User: The target is 50S ribosomal protein L14e from Peptoniphilus.

Target sequence: MEKTTRLTLGQIVKATRGRDEGKVFVIKEIVDDKMVKIVDGKTRKLEKPKLKKVSHLIISKEKIDLEEVTSDKNLRQRLKETEVFRG

Starting nanobody, numbered sequentially along its chain: EVQVVESGGGLVQPGGSLRLSCAASGFSSSEIIVMVAWYRQAPGNQHERVAIINVKGKIDYRDSVKGRFTISRDNAKNTGYLQMNSLKSEDTAVYYCATAYFSPSNPYEYVFYWGQGTQVTVSS

Co-folded model of the target and the binder:
């Protein structure tokens, strides 16, 4: 086993499984090599991030600066402005 | 370049003990270990995680090894450990160490590295 994984706080991701499938989030917390916590300011609010398996996410190279996120509303706006995952 | 090397494997009888080490090198002096995990794989099986110290320092074990295995780390030596006691034949596998490091130059990025593995064989 030789792979290297890179994860960054604030990365924009898309869920591929479960109730959240198809929705866009950001990584708020990195727990370990397999698990992160995600938020979108809507169904997964900043105060209650959701634990997700990394394997159930499409992870982009784009990120939001979490220090600039002041509220769930602000997070929703920043995600609305992103072009990542827009067809 | 970063290298992660496991050691301490070998042949042992059931009920015996082994201590695995996971040494990391090739980091700058400012990088620190923030996670260590031990995985194992027996022939024909998927990799399974047996023990972890996560990014927050919380320790978890696979149920089948609880009470027998103890994970630890020594940040001064950039080394992780797995003490394995009361070994059983079903513990026979190649054991891999996974580590994550924090770099001050990339304070929001976590990079995870895996070693090449060390063989543990429990046989009467």
């Amino acid at each position: 086993m030789e792979k290297t994984t890179r994860l960054t706080l604030g990365q924009i991701v898309k869920a591929t499984r479960g109730r959240d499938e198809g929705k866009v989030f950001v990584i708020k917390e990195i727990v370990d090599d397999k698990m992160v916590k995600i938020v979108d300011g809507k169904t997964r609010k900043l105060e209650k991030p959701k634990l997700k398996k990394v394997s159930h996410l499409i992870i982009s190279k784009e990120k939001i600066d979490l220090e600039e996120v002041t509220s769930d509303k602000n997070l929703r706006q920043r995600l609305k402005e992103t072009e990542v995952f827009r067809g | 370049e970063v290298q992660v090397v496991e050691s301490g494997g070998g042949l042992v009888q059931p009920g015996g003990s082994l201590r695995l080490s996971c040494a990391a090198s090739g980091f700058s002096s400012s990088e620190i270990i923030v996670m260590v995990a031990w995985y194992r794989q027996a022939p024909g099986n998927q990799h399974e995680r047996v023990a972890i110290i996560n990014v927050k320092g919380k320790i978890d074990y696979r149920d089948s090894v609880k009470g027998r295995f103890t994970i630890s780390r020594d940040n001064a030596k950039n080394t992780g450990y797995l003490q394995m006691n009361s070994l059983k034949s079903e513990d026979t596998a190649v054991y891999y160490c996974a580590t994550a490091y924090f770099s001050p130059s990339n304070p929001y990025e976590y990079v995870f590295y895996w070693g090449q593995g060390t063989q543990v064989t429990v046989s009467s």

All structures and outcomes here are computed predictions, untested by experiment.

For the first round, characterise the effect of F112->M in the binder.

Expert: Predicted binding suffers greatly. F112, in CDR3, makes a backbone hydrogen bond with target T5 and lies against target T5, L7, I30, D32 and D33. With methionine, the binder cannot be placed reliably. A flexible chain probably fills this site less well than a flat ring. The starting design remains the current lead.

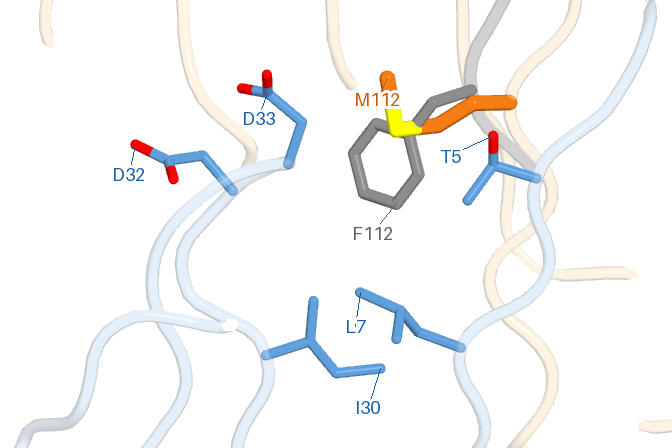
F112->M beside target T5, L7, I30, D32 and D33, with the old side chain gray, the new one orange and target residues blue. Each close-up shows one of several predicted models, with close polar atoms joined by dashes; the text goes by what most predictions agree on, which may be fewer bonds.

User: How would binding shift if the binder took on V55->E/Y101->V?

Expert: It is predicted to weaken, so neither change stays. V55, in CDR2, touches target V31 and pairs with its backbone, while Y101, in CDR3, has no consistent partner. The variant's position is uncertain. A charge beside a nonpolar valine may be unwelcome, but either change could be responsible.

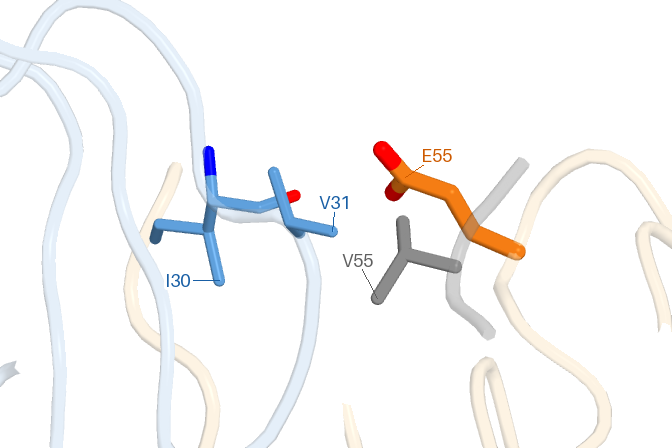
V55->E near target I30 and V31, with the variant laid onto the earlier pose.

User: Is binding lower or higher after M35->F?

Expert: Neither; it is predicted to be essentially the same. Both side chains at this CDR1 position rest against target D32 and D33, so a nonpolar ring seems to fit too. Binder W114 gains contact with target T4, to no evident benefit. The current lead keeps M35.

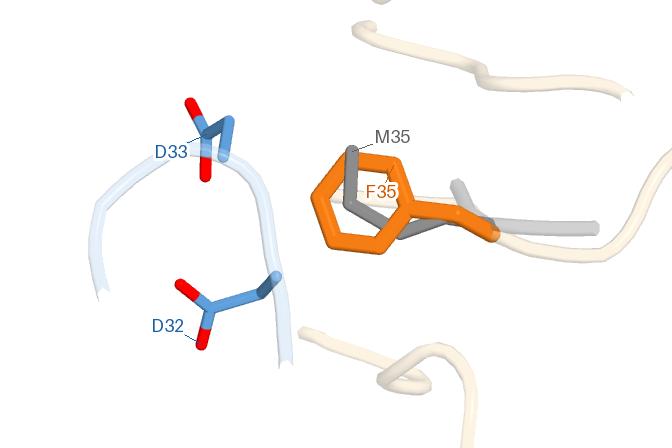
M35->F beside target D32 and D33.

User: What is the effect of Y110->E on binding?

Expert: Modelled binding suffers badly. Y110, in CDR3, pairs with the backbone of target L7 and leans on target I30. Glutamate yields no dependable complex, plausibly because a short, charged side chain cannot cover that hydrophobic surface as tyrosine does.

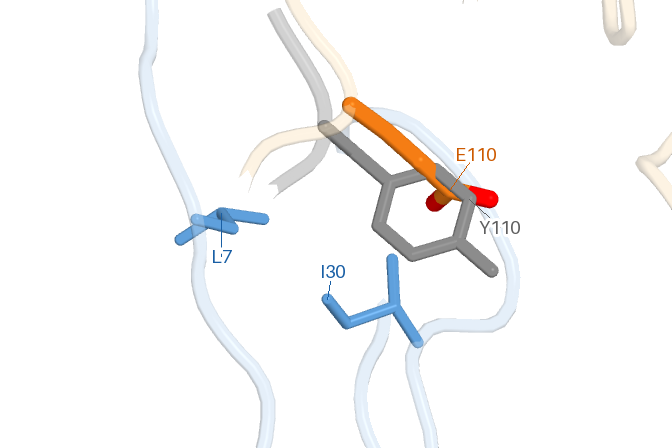
Y110->E near target L7 and I30, with the variant superimposed on the earlier pose.

User: How would binding shift with V55->Y/Y108->P?

Expert: It is expected to weaken sharply. Binder V55 and Y108 make backbone hydrogen bonds with target V31 and L9 respectively, and Y108, in CDR3, also touches and hydrogen bonds to target E67. The new contacts are unresolved. Proline lacks a backbone NH and could disrupt the pairing, though the bulkier residue at 55 may also matter.

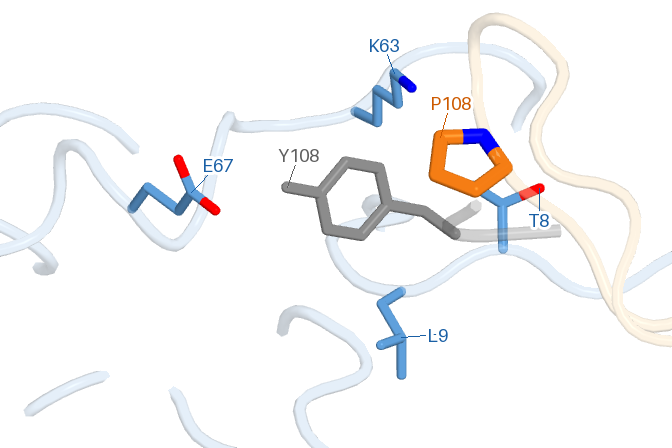
Y108->P near target T8, L9, K63 and E67, with the variant laid onto the earlier pose.

User: Is binding lower or higher after M35->R/I52->H?

Expert: Much lower, by prediction. Binder M35 touches target D32 and D33, and I52, in CDR2, also meets D32. Arginine might seem suited to these acids, but binder framework R49 already forms salt bridges with both. No clear binding mode emerges; crowding or lost nonpolar packing could be the cause.

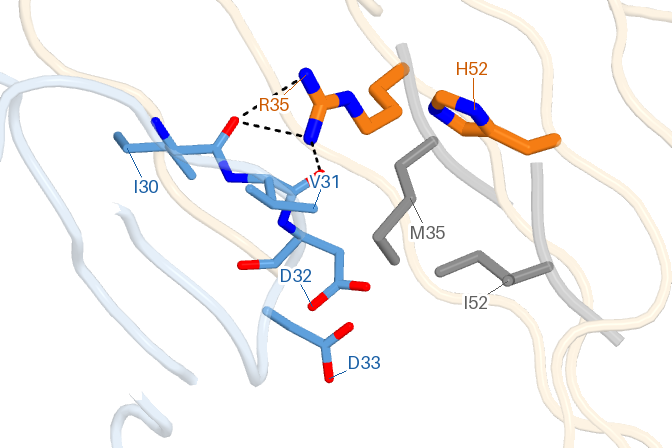
M35->R/I52->H beside target I30, V31, D32 and D33.

User: Characterise the effect of Y108->L/F112->Y.

Expert: Computed binding suffers heavily, and the binder has no reliable placement. Leucine cannot make the side-chain hydrogen bond from binder 108 to target E67, while tyrosine adds a hydroxyl to the ring lying by target L7 and I30. That site may have no room for it, but this round cannot separate the changes.

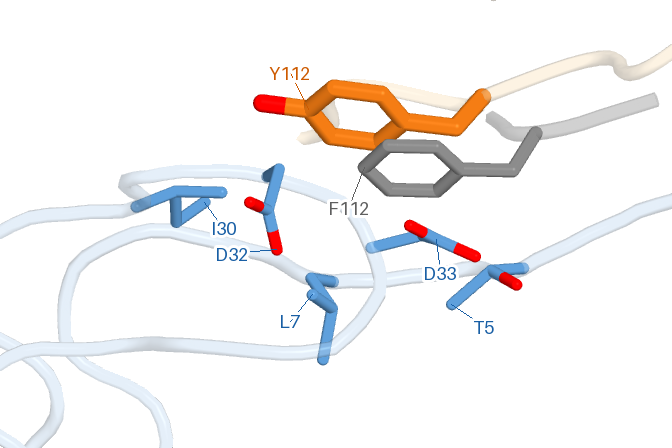
F112->Y among target T5, L7, I30, D32 and D33.

User: How would binding respond to M35->H/V55->M?

Expert: The prediction is a steep weakening. Histidine puts a polar ring where binder M35 meets target D32 and D33, and methionine replaces the compact valine against target V31. Branched valine may favor the extended backbone that pairs there, but without a trustworthy complex the cause stays open.

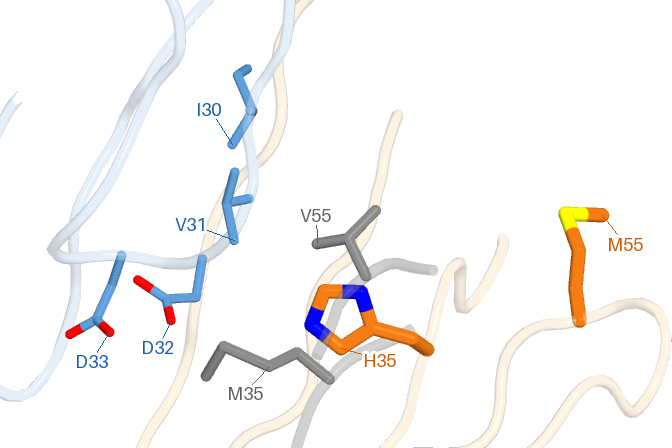
M35->H/V55->M near target I30, V31, D32 and D33.

User: Is binding lower or higher with Y108->L/V111->P?

Expert: Far lower, as modelled. Binder Y108 contacts target L9 and E67, and V111 rests on target R6. The variant's contacts cannot be read. Since binder 110 and 112 both pair with the target's backbone, a proline between them could distort this stretch of CDR3, although leucine may contribute. The starting design is still the current lead.

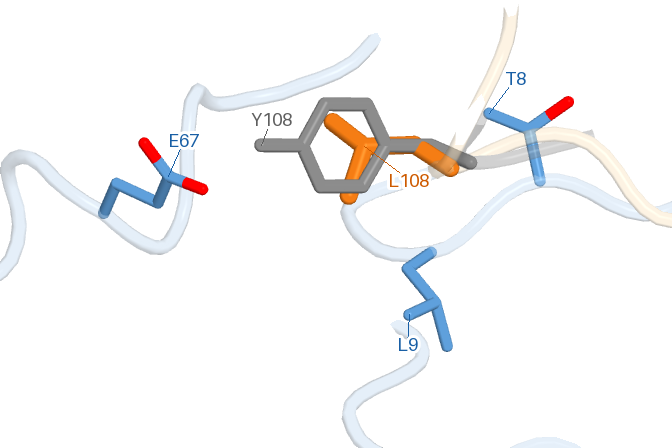
Y108->L beside target T8, L9 and E67.

User: Describe the effect of F102->R on binding.

Expert: Predicted binding improves greatly, and this variant becomes the current lead. Neither phenylalanine nor arginine at this CDR3 position touches the target consistently, so the contacts do not explain the gain. An effect on the loop's shape or the binder's charge is possible, but conjectural.

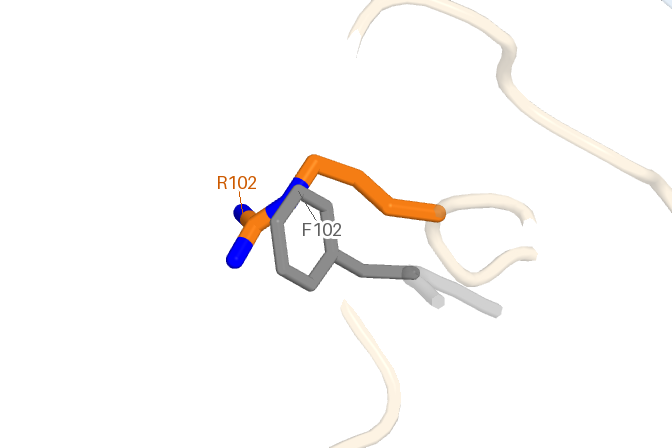
F102->R, with no target residue close enough to be drawn.

User: How would binding shift if the current lead took on N54->Y?

Expert: It is expected to weaken, so N54 stays. This CDR2 asparagine rests against target V31, whereas tyrosine hydrogen bonds to that residue's backbone. Binder M35, E109 and F112 gain packing against target V31, R6 and I30 respectively. However, target D33 loses its salt bridge with binder R49 and its contact with M35, and binder Y39 stops packing against target K34. Those losses seem to outweigh the gains.

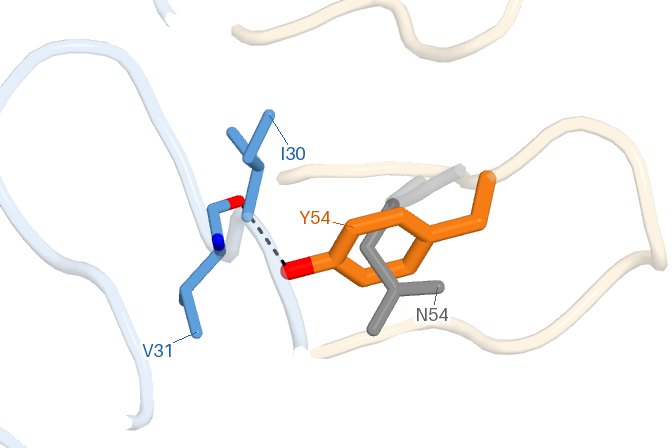
N54->Y near target I30 and V31, with the old binder laid onto the new pose.

User: Is binding lower or higher after F112->W?

Expert: Predicted binding is much lower. In the current lead, F112 nestles among target T4, T5, L7, D32 and D33. Tryptophan is also aromatic, yet gives no convincing complex, suggesting that the ring's size and shape matter.

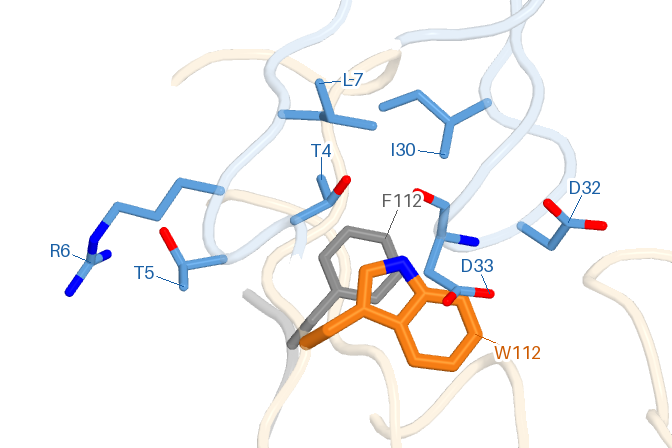
F112->W near target T4, T5, L7, I30, D32 and D33, with the variant overlaid on the earlier pose.

User: Characterise the effect of Y110->D.

Expert: Binding suffers severely in the prediction. Binder Y110 now covers target L9 and I30 while pairing with the backbone of L7. Aspartate leaves the placement uncertain and, like glutamate, probably offers too little surface and too much charge for these nonpolar neighbors.

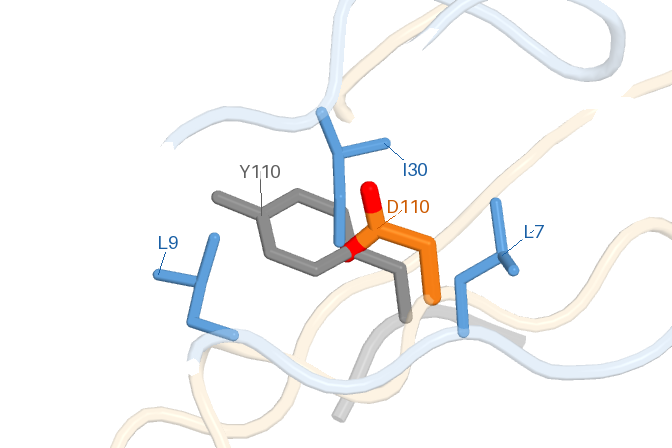
Y110->D near target L7, L9 and I30, with the variant set onto the earlier pose.

User: How would binding shift with N54->Q/K56->R?

Expert: It is predicted to strengthen, and both CDR2 changes join the current lead. Glutamine keeps asparagine's contact with target V31. Binder K56 forms a salt bridge with target E29 but sits near the like charge of target K37. Arginine keeps the bridge, also lies against E29, and no longer shows that close approach. This may explain the gain, though neither change is tested alone.

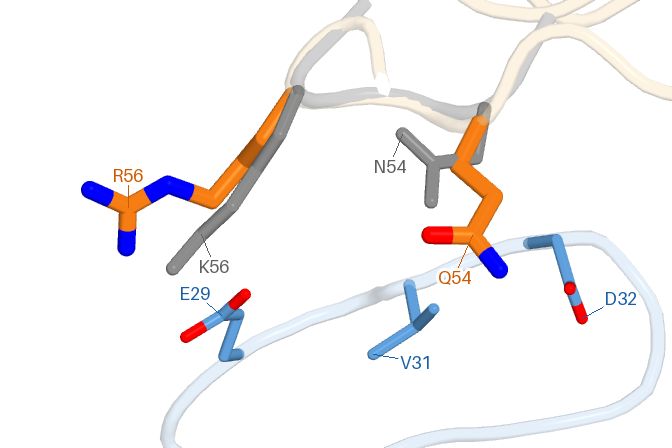
N54->Q/K56->R beside target E29, V31 and D32.

User: Is binding lower or higher after Y108->V?

Expert: Higher, by prediction, so V108 is carried forward. Valine gives up tyrosine's contacts with target E67, retains the packing and backbone hydrogen bond with target L9, and adds contact with target T8. Elsewhere, binder W114 gains a hydrogen bond to the backbone of target T4, and binder R56 keeps only its salt bridge to target E29. Valine's preference for extended strands may suit this pairing. The E67 bond appears dispensable, so its loss alone is unlikely to explain the leucine rounds.

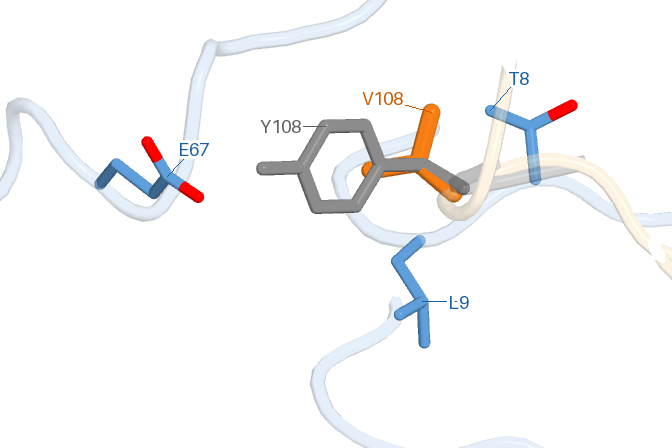
Y108->V beside target T8, L9 and E67.

User: What effect does R56->G/F112->I have?

Expert: Modelled binding suffers greatly, with no dependable arrangement of the chains. Glycine removes the charge that pairs with target E29, and isoleucine removes the ring beside target T5 and L7. The change at 112 is suspect given earlier rounds, but both could contribute.

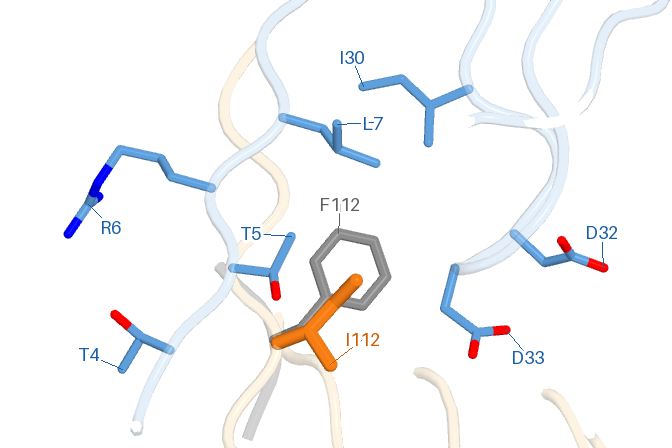
F112->I among target T4, T5, L7, I30, D32 and D33.

User: How would binding move with Y110->W?

Expert: It is expected to weaken drastically. Tyrosine lies across target L9 and I30, whereas the tryptophan variant cannot be positioned with confidence. Since a larger aromatic fares poorly, as the acids do, the site seems to need a particular shape as well as nonpolar surface.

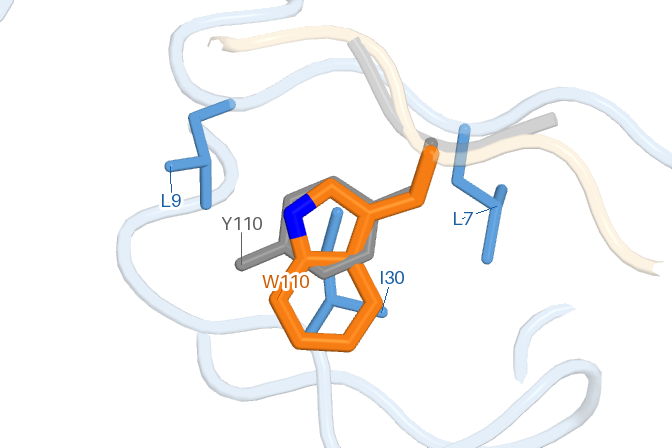
Y110->W beside target L7, L9 and I30.

User: Is binding lower or higher after F112->S?

Expert: Far lower, as computed, and the current lead stands. No reliable complex is predicted. Small, polar serine presumably leaves empty much of the space phenylalanine fills between target T4, T5, L7, D32 and D33.

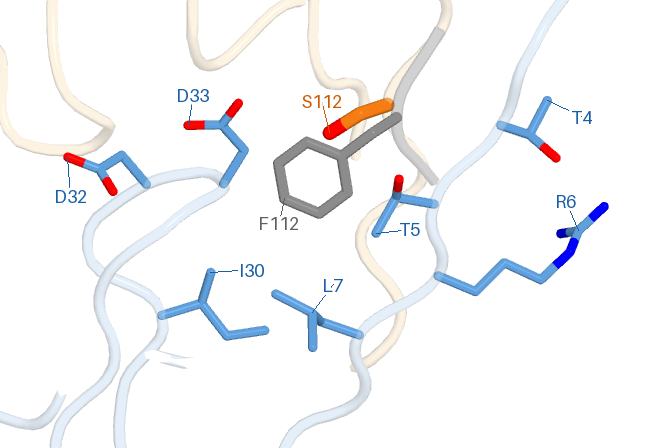
F112->S among target T4, T5, L7, I30, D32 and D33.

User: Which design comes out best overall?

Expert: The one carrying N54->Q/K56->R/F102->R/Y108->V. It is predicted to bind far better than the start, with a confidently modelled interface.

Final sequence: EVQVVESGGGLVQPGGSLRLSCAASGFSSSEIIVMVAWYRQAPGNQHERVAIIQVRGKIDYRDSVKGRFTISRDNAKNTGYLQMNSLKSEDTAVYYCATAYRSPSNPVEYVFYWGQGTQVTVSS

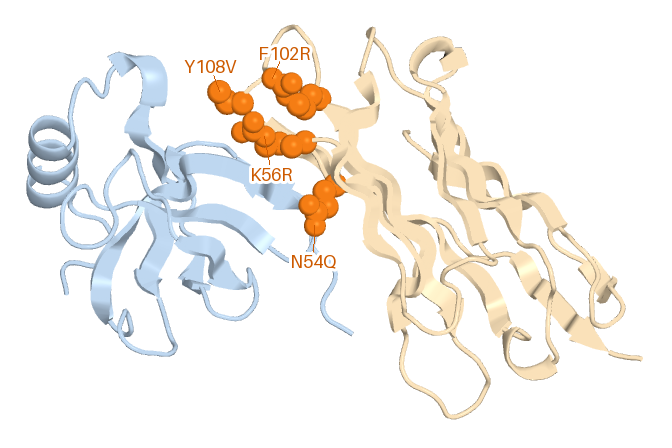
The whole final complex, with the target pale blue, the binder pale orange and side chains that differ from the start as orange spheres.

User: What does this target want from a binder?

Expert: The predictions favor an extended CDR3 whose positions 108, 110 and 112 pair with the backbone of target L9, L7 and T5. They prefer compact valine at 108, tyrosine at 110 and phenylalanine at 112, with binder E109 and V111 meeting target R6. Arginine is strongly preferred to phenylalanine at 102, for reasons the contacts do not reveal.

Along target E29 to D33, the favored design pairs binder V55 with target V31, flanked by Q54 and a positive R56 that reaches target E29. Binder R49 bridges to target D32 and D33, supported by binder Y39, I52 and a nonpolar methionine or phenylalanine at 35. Framework H47 and W114 cover the target's N-terminus.

The predictions argue against acids or tryptophan at binder 110, smaller or larger replacements for F112, and tyrosine at 54. Prolines in the paired CDR3 stretch, polar residues at 35 and 52, replacements for V55 and glycine at 56 also look risky, though that evidence comes only from combined changes.